Biochemist: The target is a bacterial spermidine synthase: MRARFEELDWRETPMGELSLRRRVEPSLKVDVYEVKLGDEFLMSSLFTVAEIELARLGLAAATGTGLDVVVGGLGLGYTARAALADERVDRLLVVEALDAVIDWHQRELLPHADELTGDGRTGFVNGDFFALAADPRGFDPATPGRRFDAVLLDVDHSPRHVLHPSHAAFYTPDGLRALAAHLHPGGVFALWSNDPPDEQFTAVLGEVFTDVAAHVVSFPNHLQDRDSSNTVYTARTR

The starting design is a 72-residue minibinder: ERELRVYDDDDDDDYLAYLEHMIQDSSKFLRKERERRRRNGDEPDSQYIQIYQYYLNEFLRFPDLVRRRLRR

Computed backbone of the complex, before any changes:
């Protein structure tokens, strides 16, 4: 008989105590995987629609084939795996600051981890997405100056609710210009946010990018008698 | 370095420990997250607040066992 609750991993990190846990959701009778950092619940497999839509909406805005894609934030792998479902994607680089999170996928502690780690298109970079975005050398340490067709970012809760103060500079025109330098012309930046569309942030995106859109992604909240929603921003380099 | 927590379905002591753990986790998260959102002027609700409020309410449906544990 399977345990009702199980911590699959626990570690101290510079950002606090990090744990991965699996539990049986009592209403839906399915496994739910949760990640805690300190007292925060960072992510849950209960609500995955917006992470999947981040990849779908971002790649729908991209043109051509043989796409070179960066995913910022590995988490439970939903955005990265959704990106791999697009046959146009030639290479996927997944940037994750927490080596433990990469390790969870490589140890197959998460469902479907083999679909990500076993795909020859997948590469992992253990690094700070925001530091790499600001660095002229870019996201690929093995190939300084490498440019991409799409960057799909799911790290902070929203542009105004960052996980670390050092991330705040990214959500400014100068930070976004540094990011844009790592994209090919016509390349796509897509961003997940837990919050409704933020007009100030949309304006900031418009200082750097074109075709700026804020997509409201709705999904059933099975624990409430209503839908929940997140926002996916998309934007294109000139 | 601490031991990984496991709570089995068929053990009454594990069920009480599970309830206590989930109540503590949910309550602590809700208090801190609601305060943080209030301080920042953010929307007062989110999908995670909804999830853990739901779980806190579900766990408290067993009040005699929970009250005895919490009074310690």

Where do they meet?

Structural biologist: Mostly on the target's strands. The binder's N-terminal loop runs along target R4 to W10, helix 1 crosses target F5, R21, K36 and F41, and helix 2 reaches target E34, S44 and nearby loops. Every structure and effect here comes from computational prediction, not measurement.

Biochemist: Call the best design so far the template. Does the binder mutation R37->D favour or disfavour binding?

Structural biologist: It is predicted to disfavour binding. R37, in helix 1, forms a salt bridge with target D195, which aspartate would probably repel. That is inference, since this candidate cannot be placed reliably.

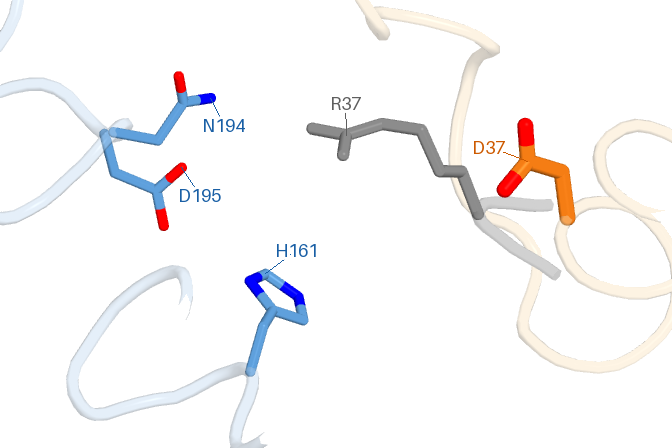
R37->D near target H161, N194 and D195, with the old side chain gray, the new one orange and target residues blue. Each close-up shows one of several predicted models, with close polar atoms joined by dashes; the text goes by what most predictions agree on, which may be fewer bonds.

Biochemist: What does Y18->H + K28->A do to affinity?

Structural biologist: It lowers predicted affinity. In helix 1, Y18 rests against target R4 and F5, and K28 against target D39. Smaller side chains may cover these less well, but the new pose is uncertain and the two effects cannot be separated.

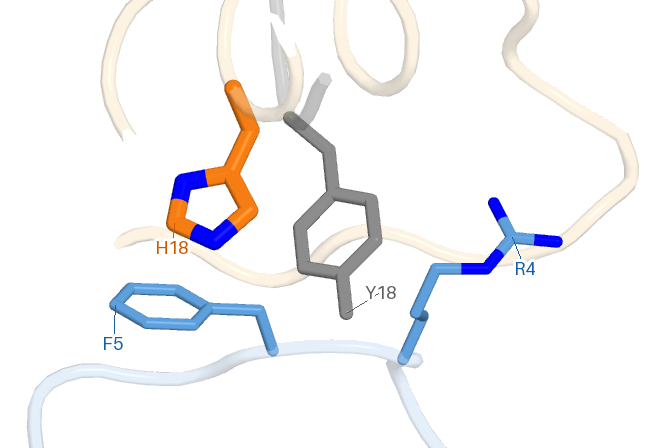
Y18->H beside target R4 and F5, with the candidate overlaid on the earlier pose.

Biochemist: Should M22->E go into affinity maturation?

Structural biologist: Yes, it is predicted to boost binding greatly, and this candidate becomes the template. M22, in helix 1, lies against target F5 and R23. Glutamate instead forms a salt bridge with target R21, while binder Y48 gains contact with target F41. An acid probably suits this arginine-rich patch better than a neutral chain.

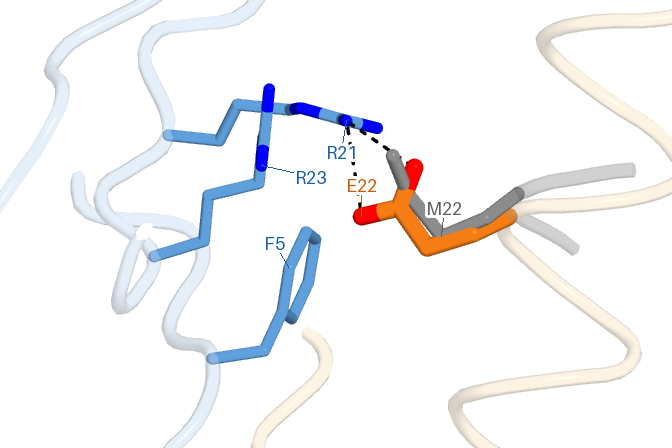
M22->E with target F5, R21 and R23.

Biochemist: What happens if we go with F29->L + D42->N?

Structural biologist: Modelled binding gets much weaker. F29, in helix 1, contacts target E40 and F41; leucine keeps both and adds target D39. Binder loop residue 42 loses a glancing contact with target H161. The binder shifts, and its D25 loses a salt bridge to target R21. The ring may help seat the helix, though either mutation could be responsible.

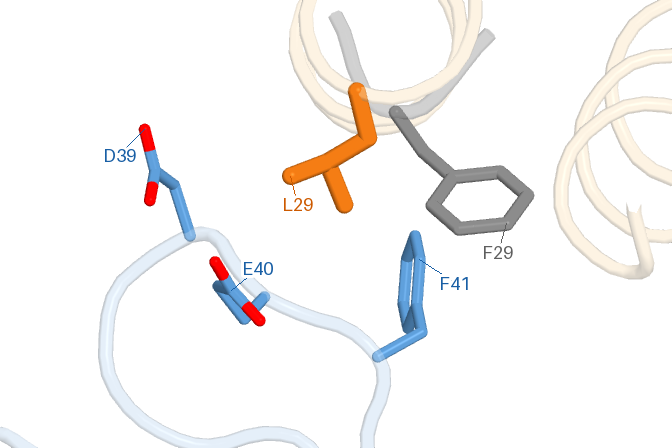
F29->L near target D39, E40 and F41, with the old binder overlaid on the new pose.

Biochemist: Does Y18->I favour binding or disfavour it?

Structural biologist: It strongly disfavours predicted binding. No dependable pose emerges, but a branched aliphatic chain is plausibly a poor substitute for a flat ring against target R4 and F5.

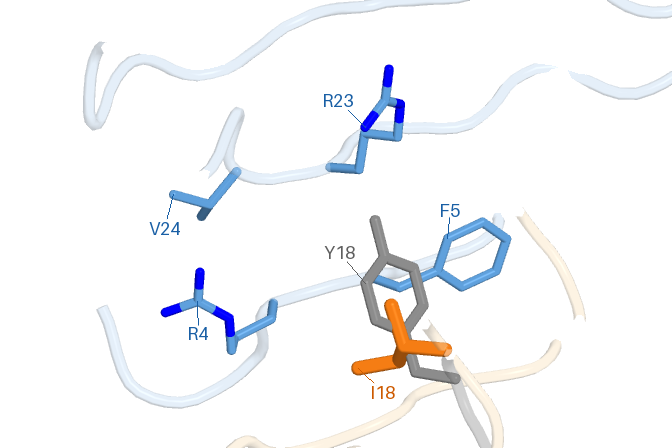
Y18->I with target R4, F5, R23 and V24.

Biochemist: Tell me what F59->H does to affinity.

Structural biologist: It is expected to lower it. F59, in helix 2, only grazes target R23 and P26. Histidine makes no lasting contact, while binder E22 picks up target F5. These small changes don't really explain the loss.

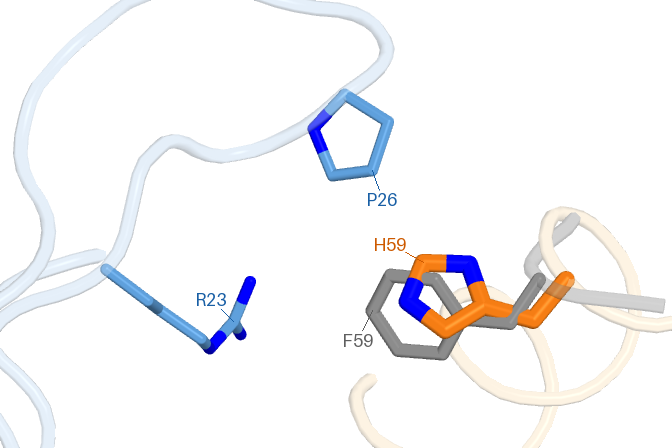
F59->H near target R23 and P26.

Biochemist: Does R5->H + Y18->F belong in a maturation round?

Structural biologist: No, it seems to undermine modelled binding severely. In the binder's loop, H5 keeps the backbone hydrogen bonds to target E7 but loses the salt bridge. Binder F18 retains target F5 and lets go of R4. The pose also shifts, separating binder D25 from target R21. Neither mutation can be blamed alone.

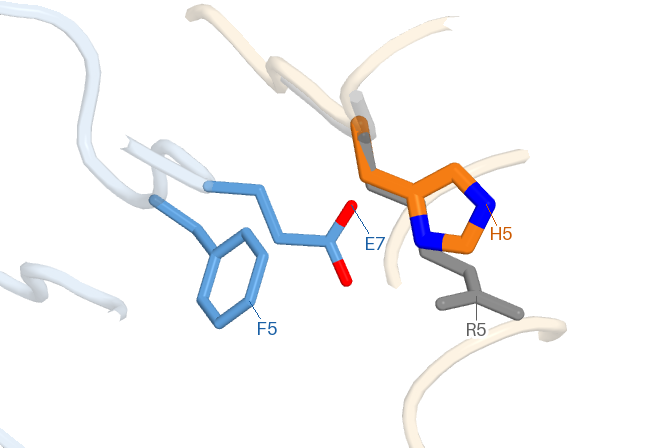
R5->H beside target F5 and E7.

Biochemist: What happens to binding with V6->T + D25->Q + Q47->R?

Structural biologist: It is predicted to get far weaker. Binder loop position 6 stays peripheral. In helix 1, neutral Q25 gives up salt bridges to target R21 and K36. In helix 2, R47 trades faint contacts for a hydrogen bond to target H157, and the binder moves. Losing the acid is a plausible cause, though it isn't isolated.

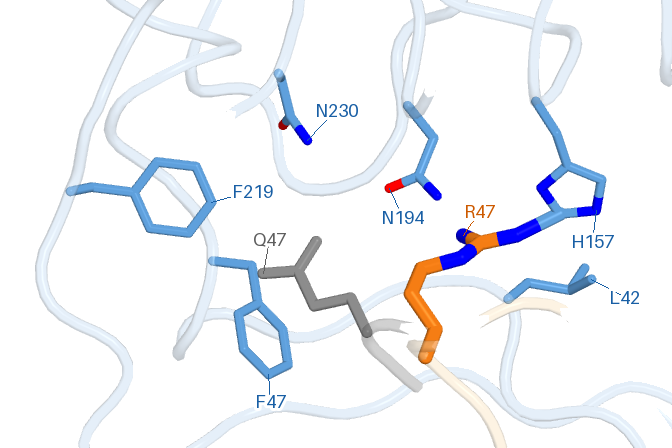
Q47->R among target F47, H157, N194, F219 and N230.

Biochemist: Is R5->K favourable or unfavourable?

Structural biologist: Neither: predicted binding is about the same, so the template keeps R5. Lysine preserves the backbone hydrogen bonds and packing with target E7 without the salt bridge, which suggests that bridge is dispensable.

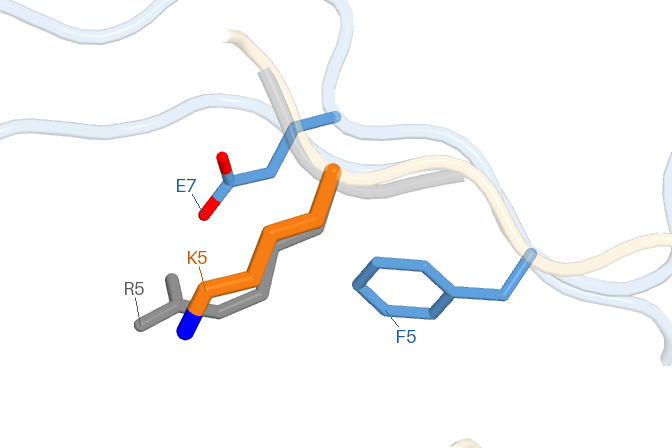
R5->K beside target F5 and E7.

Biochemist: What does R2->E + L4->V + Y55->F do to affinity?

Structural biologist: It lowers computed affinity sharply. In the template's loop, R2 pairs with target E7 and leans on W10, while L4 covers target E7, D9 and W10. Y55, in helix 2, hydrogen-bonds to target E25. Reversing a charge, shortening a chain and removing a hydroxyl could each cost something, but there is no trustworthy pose to check.

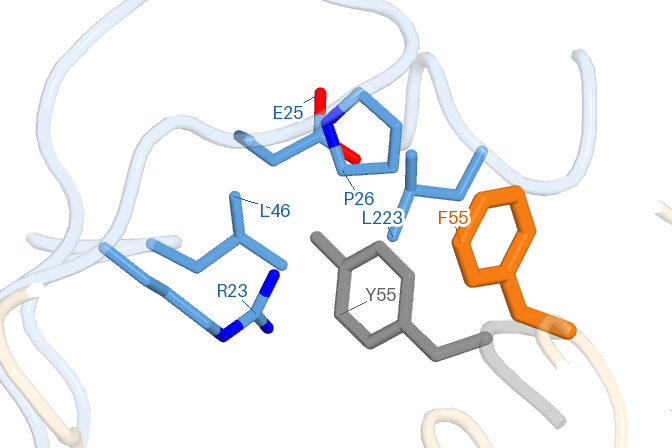
Y55->F near target R23, E25, P26 and L46, with the candidate overlaid on the earlier pose.

Biochemist: Should Y18->F + Q53->L go into maturation?

Structural biologist: Yes, the pair is predicted to boost binding, and both join the template. Binder F18 holds target F5 but releases R4; position 53, in helix 2, has no stable contact before or after. The pose shifts, and binder E22 gains a salt bridge to target K36 as binder D25 loses one to target R21. Since Y18->F fares badly alongside R5->H, the accompanying mutation evidently matters, though the contacts don't show why.

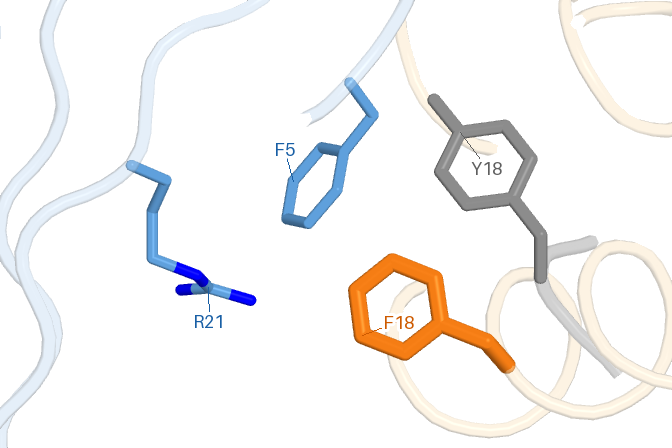
Y18->F near target F5 and R21, with the old binder overlaid on the new pose.

Biochemist: And if we go with I51->Y + F62->Q + L65->R?

Structural biologist: Predicted binding improves, and all three carry forward. I51, in helix 2, touches only target F41. Tyrosine also reaches target E34 and S44, hydrogen-bonding to the S44 backbone. Binder positions 62, in a loop, and 65, in helix 3, make no persistent contact either way. The longer, polar-tipped ring is the likeliest explanation, but it is not tested alone.

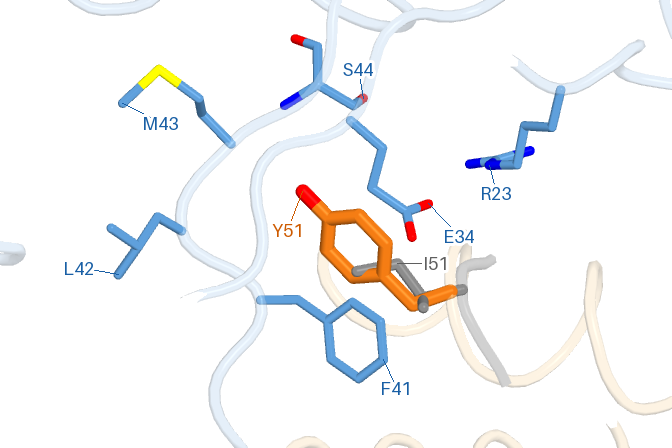
I51->Y among target E34, F41, M43 and S44.

Biochemist: Does R61->E favour or disfavour binding?

Structural biologist: It heavily disfavours modelled binding. R61, in helix 2, lies against target R4 despite their like charges. Glutamate might seem a natural partner, yet it makes no steady contact, and binder R36 loses its distant salt bridge to target D195. Arginine's reach may help hold the binder in place; charge alone doesn't explain this.

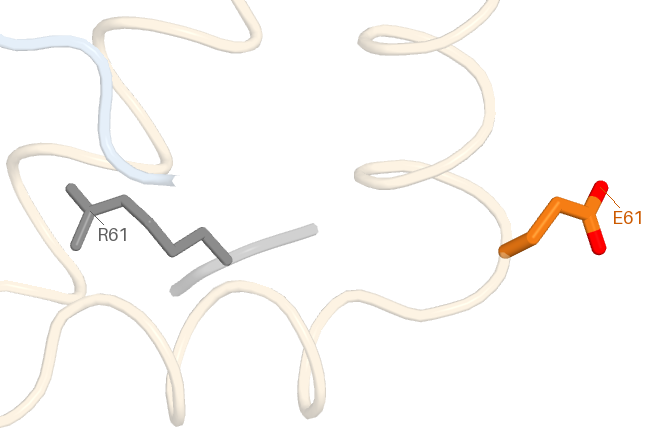
R61->E with the old binder overlaid on the new pose and no target residue near enough to draw.

Biochemist: How does Q50->I + Y55->I affect affinity?

Structural biologist: Predicted affinity falls steeply. Both sit in helix 2. Q50 hydrogen-bonds to target R23 and S44, which isoleucine's side chain cannot do, although it adds packing against target L223 and Q224. Y55 contacts target F5, E34 and F41 and hydrogen-bonds to R21 and E34; I55 loses all of that. This surface appears to need polar groups as well as bulk.

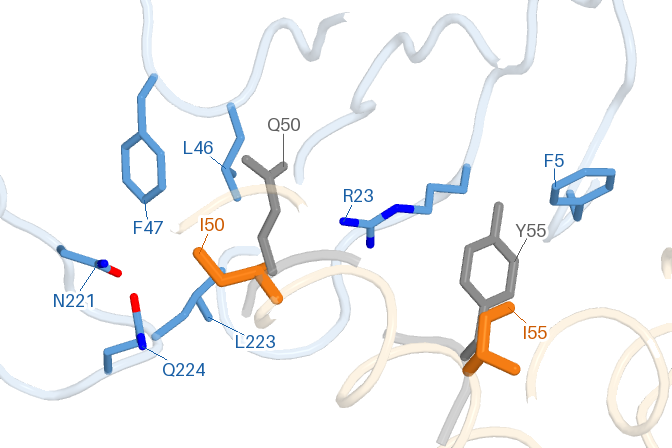
Q50->I + Y55->I with target F5, R23, L46, F47, L223 and Q224.

Biochemist: Would you take Y7->E + F29->L + D42->N into maturation?

Structural biologist: No, it is expected to undermine binding badly. In the template, loop residue Y7 pairs its backbone with target R4 and F5 and rests on F5. Binder F29 meets target E40 and F41, and binder D42 meets target P196. Losing two rings may matter, but the candidate's placement is unresolved, and F29->L + D42->N already fares poorly on an earlier template without Y7->E.

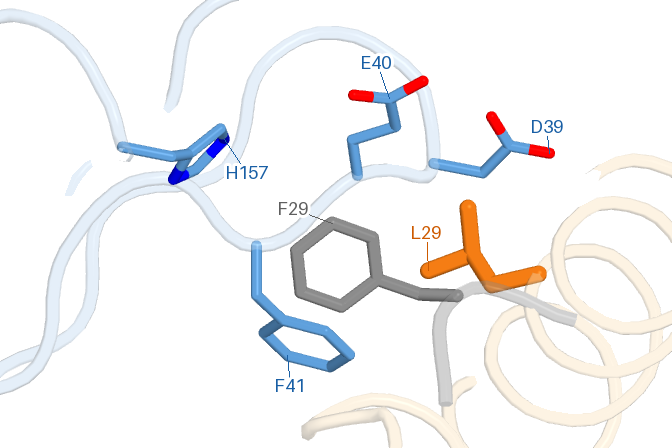
F29->L with target D39, E40, F41 and H157.

Biochemist: What happens to binding with D9->E + D45->P?

Structural biologist: It gets much weaker in the prediction. Both are binder loop positions. E9 merely brushes target R4, where the aspartate has no stable contact. D45 hydrogen-bonds to target S228, whereas proline only skims target H157 and N194, and the pose shifts. The lost bond or proline's constrained backbone could be responsible, though the mutations aren't separated.

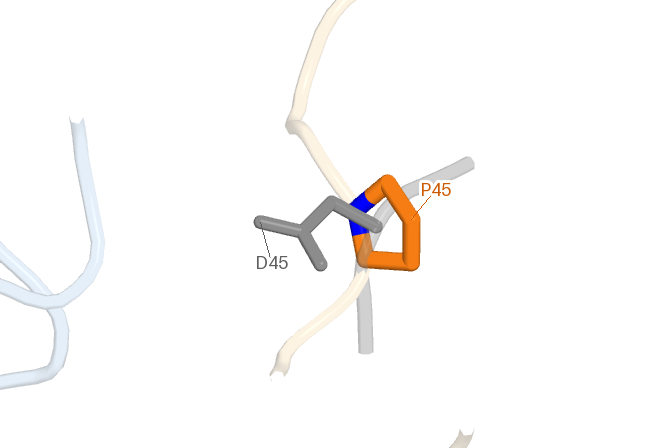
D45->P with the old binder overlaid on the new pose and no target residue near enough to draw.

Biochemist: Which design comes out best overall?

Structural biologist: The one carrying Y18->F + M22->E + I51->Y + Q53->L + F62->Q + L65->R. It is predicted to bind far better than the start, with a confidently modelled interface. Its sequence is: ERELRVYDDDDDDDYLAFLEHEIQDSSKFLRKERERRRRNGDEPDSQYIQYYLYYLNEFLRQPDRVRRRLRR

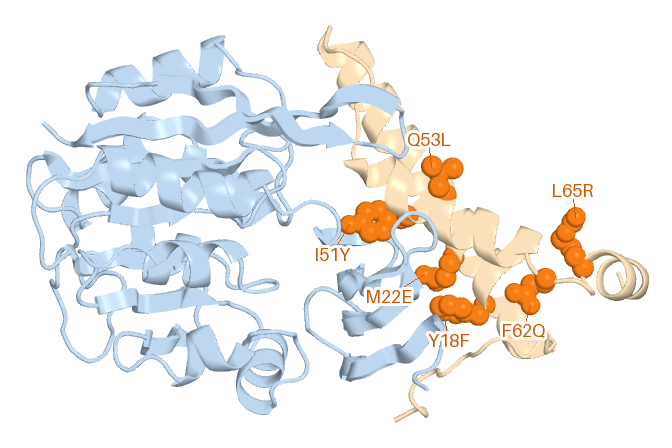
The whole final complex, with the target pale blue, the binder pale orange and side chains that differ from the start as orange spheres.

Biochemist: So what does this target want from a binder?

Structural biologist: The predictions favour acids on helix 1 facing target R21 and K36: most clearly binder E22, and probably D25. They also favour binder R37 opposite target D195, and binder R61 against target R4.

Around target F5 and F41, they favour aromatic rings: tyrosine or phenylalanine at binder position 18, phenylalanine at 29, and tyrosines that also hydrogen-bond at 51 and 55. Binder Q50 and D45 supply further hydrogen bonds. The evidence for 25, 29, 45, 50, 51 and 55 comes from combined mutations, so it is less certain. The binder's N-terminal loop pairs its backbone with target R4, F5 and E7, and accepts arginine or lysine at position 5.

The predictions argue against acids at binder positions 37 and 61, isoleucine at 18 and histidine at 59. More tentatively, they discourage proline at 45 and replacing interface rings or hydrogen-bonding side chains with aliphatic ones.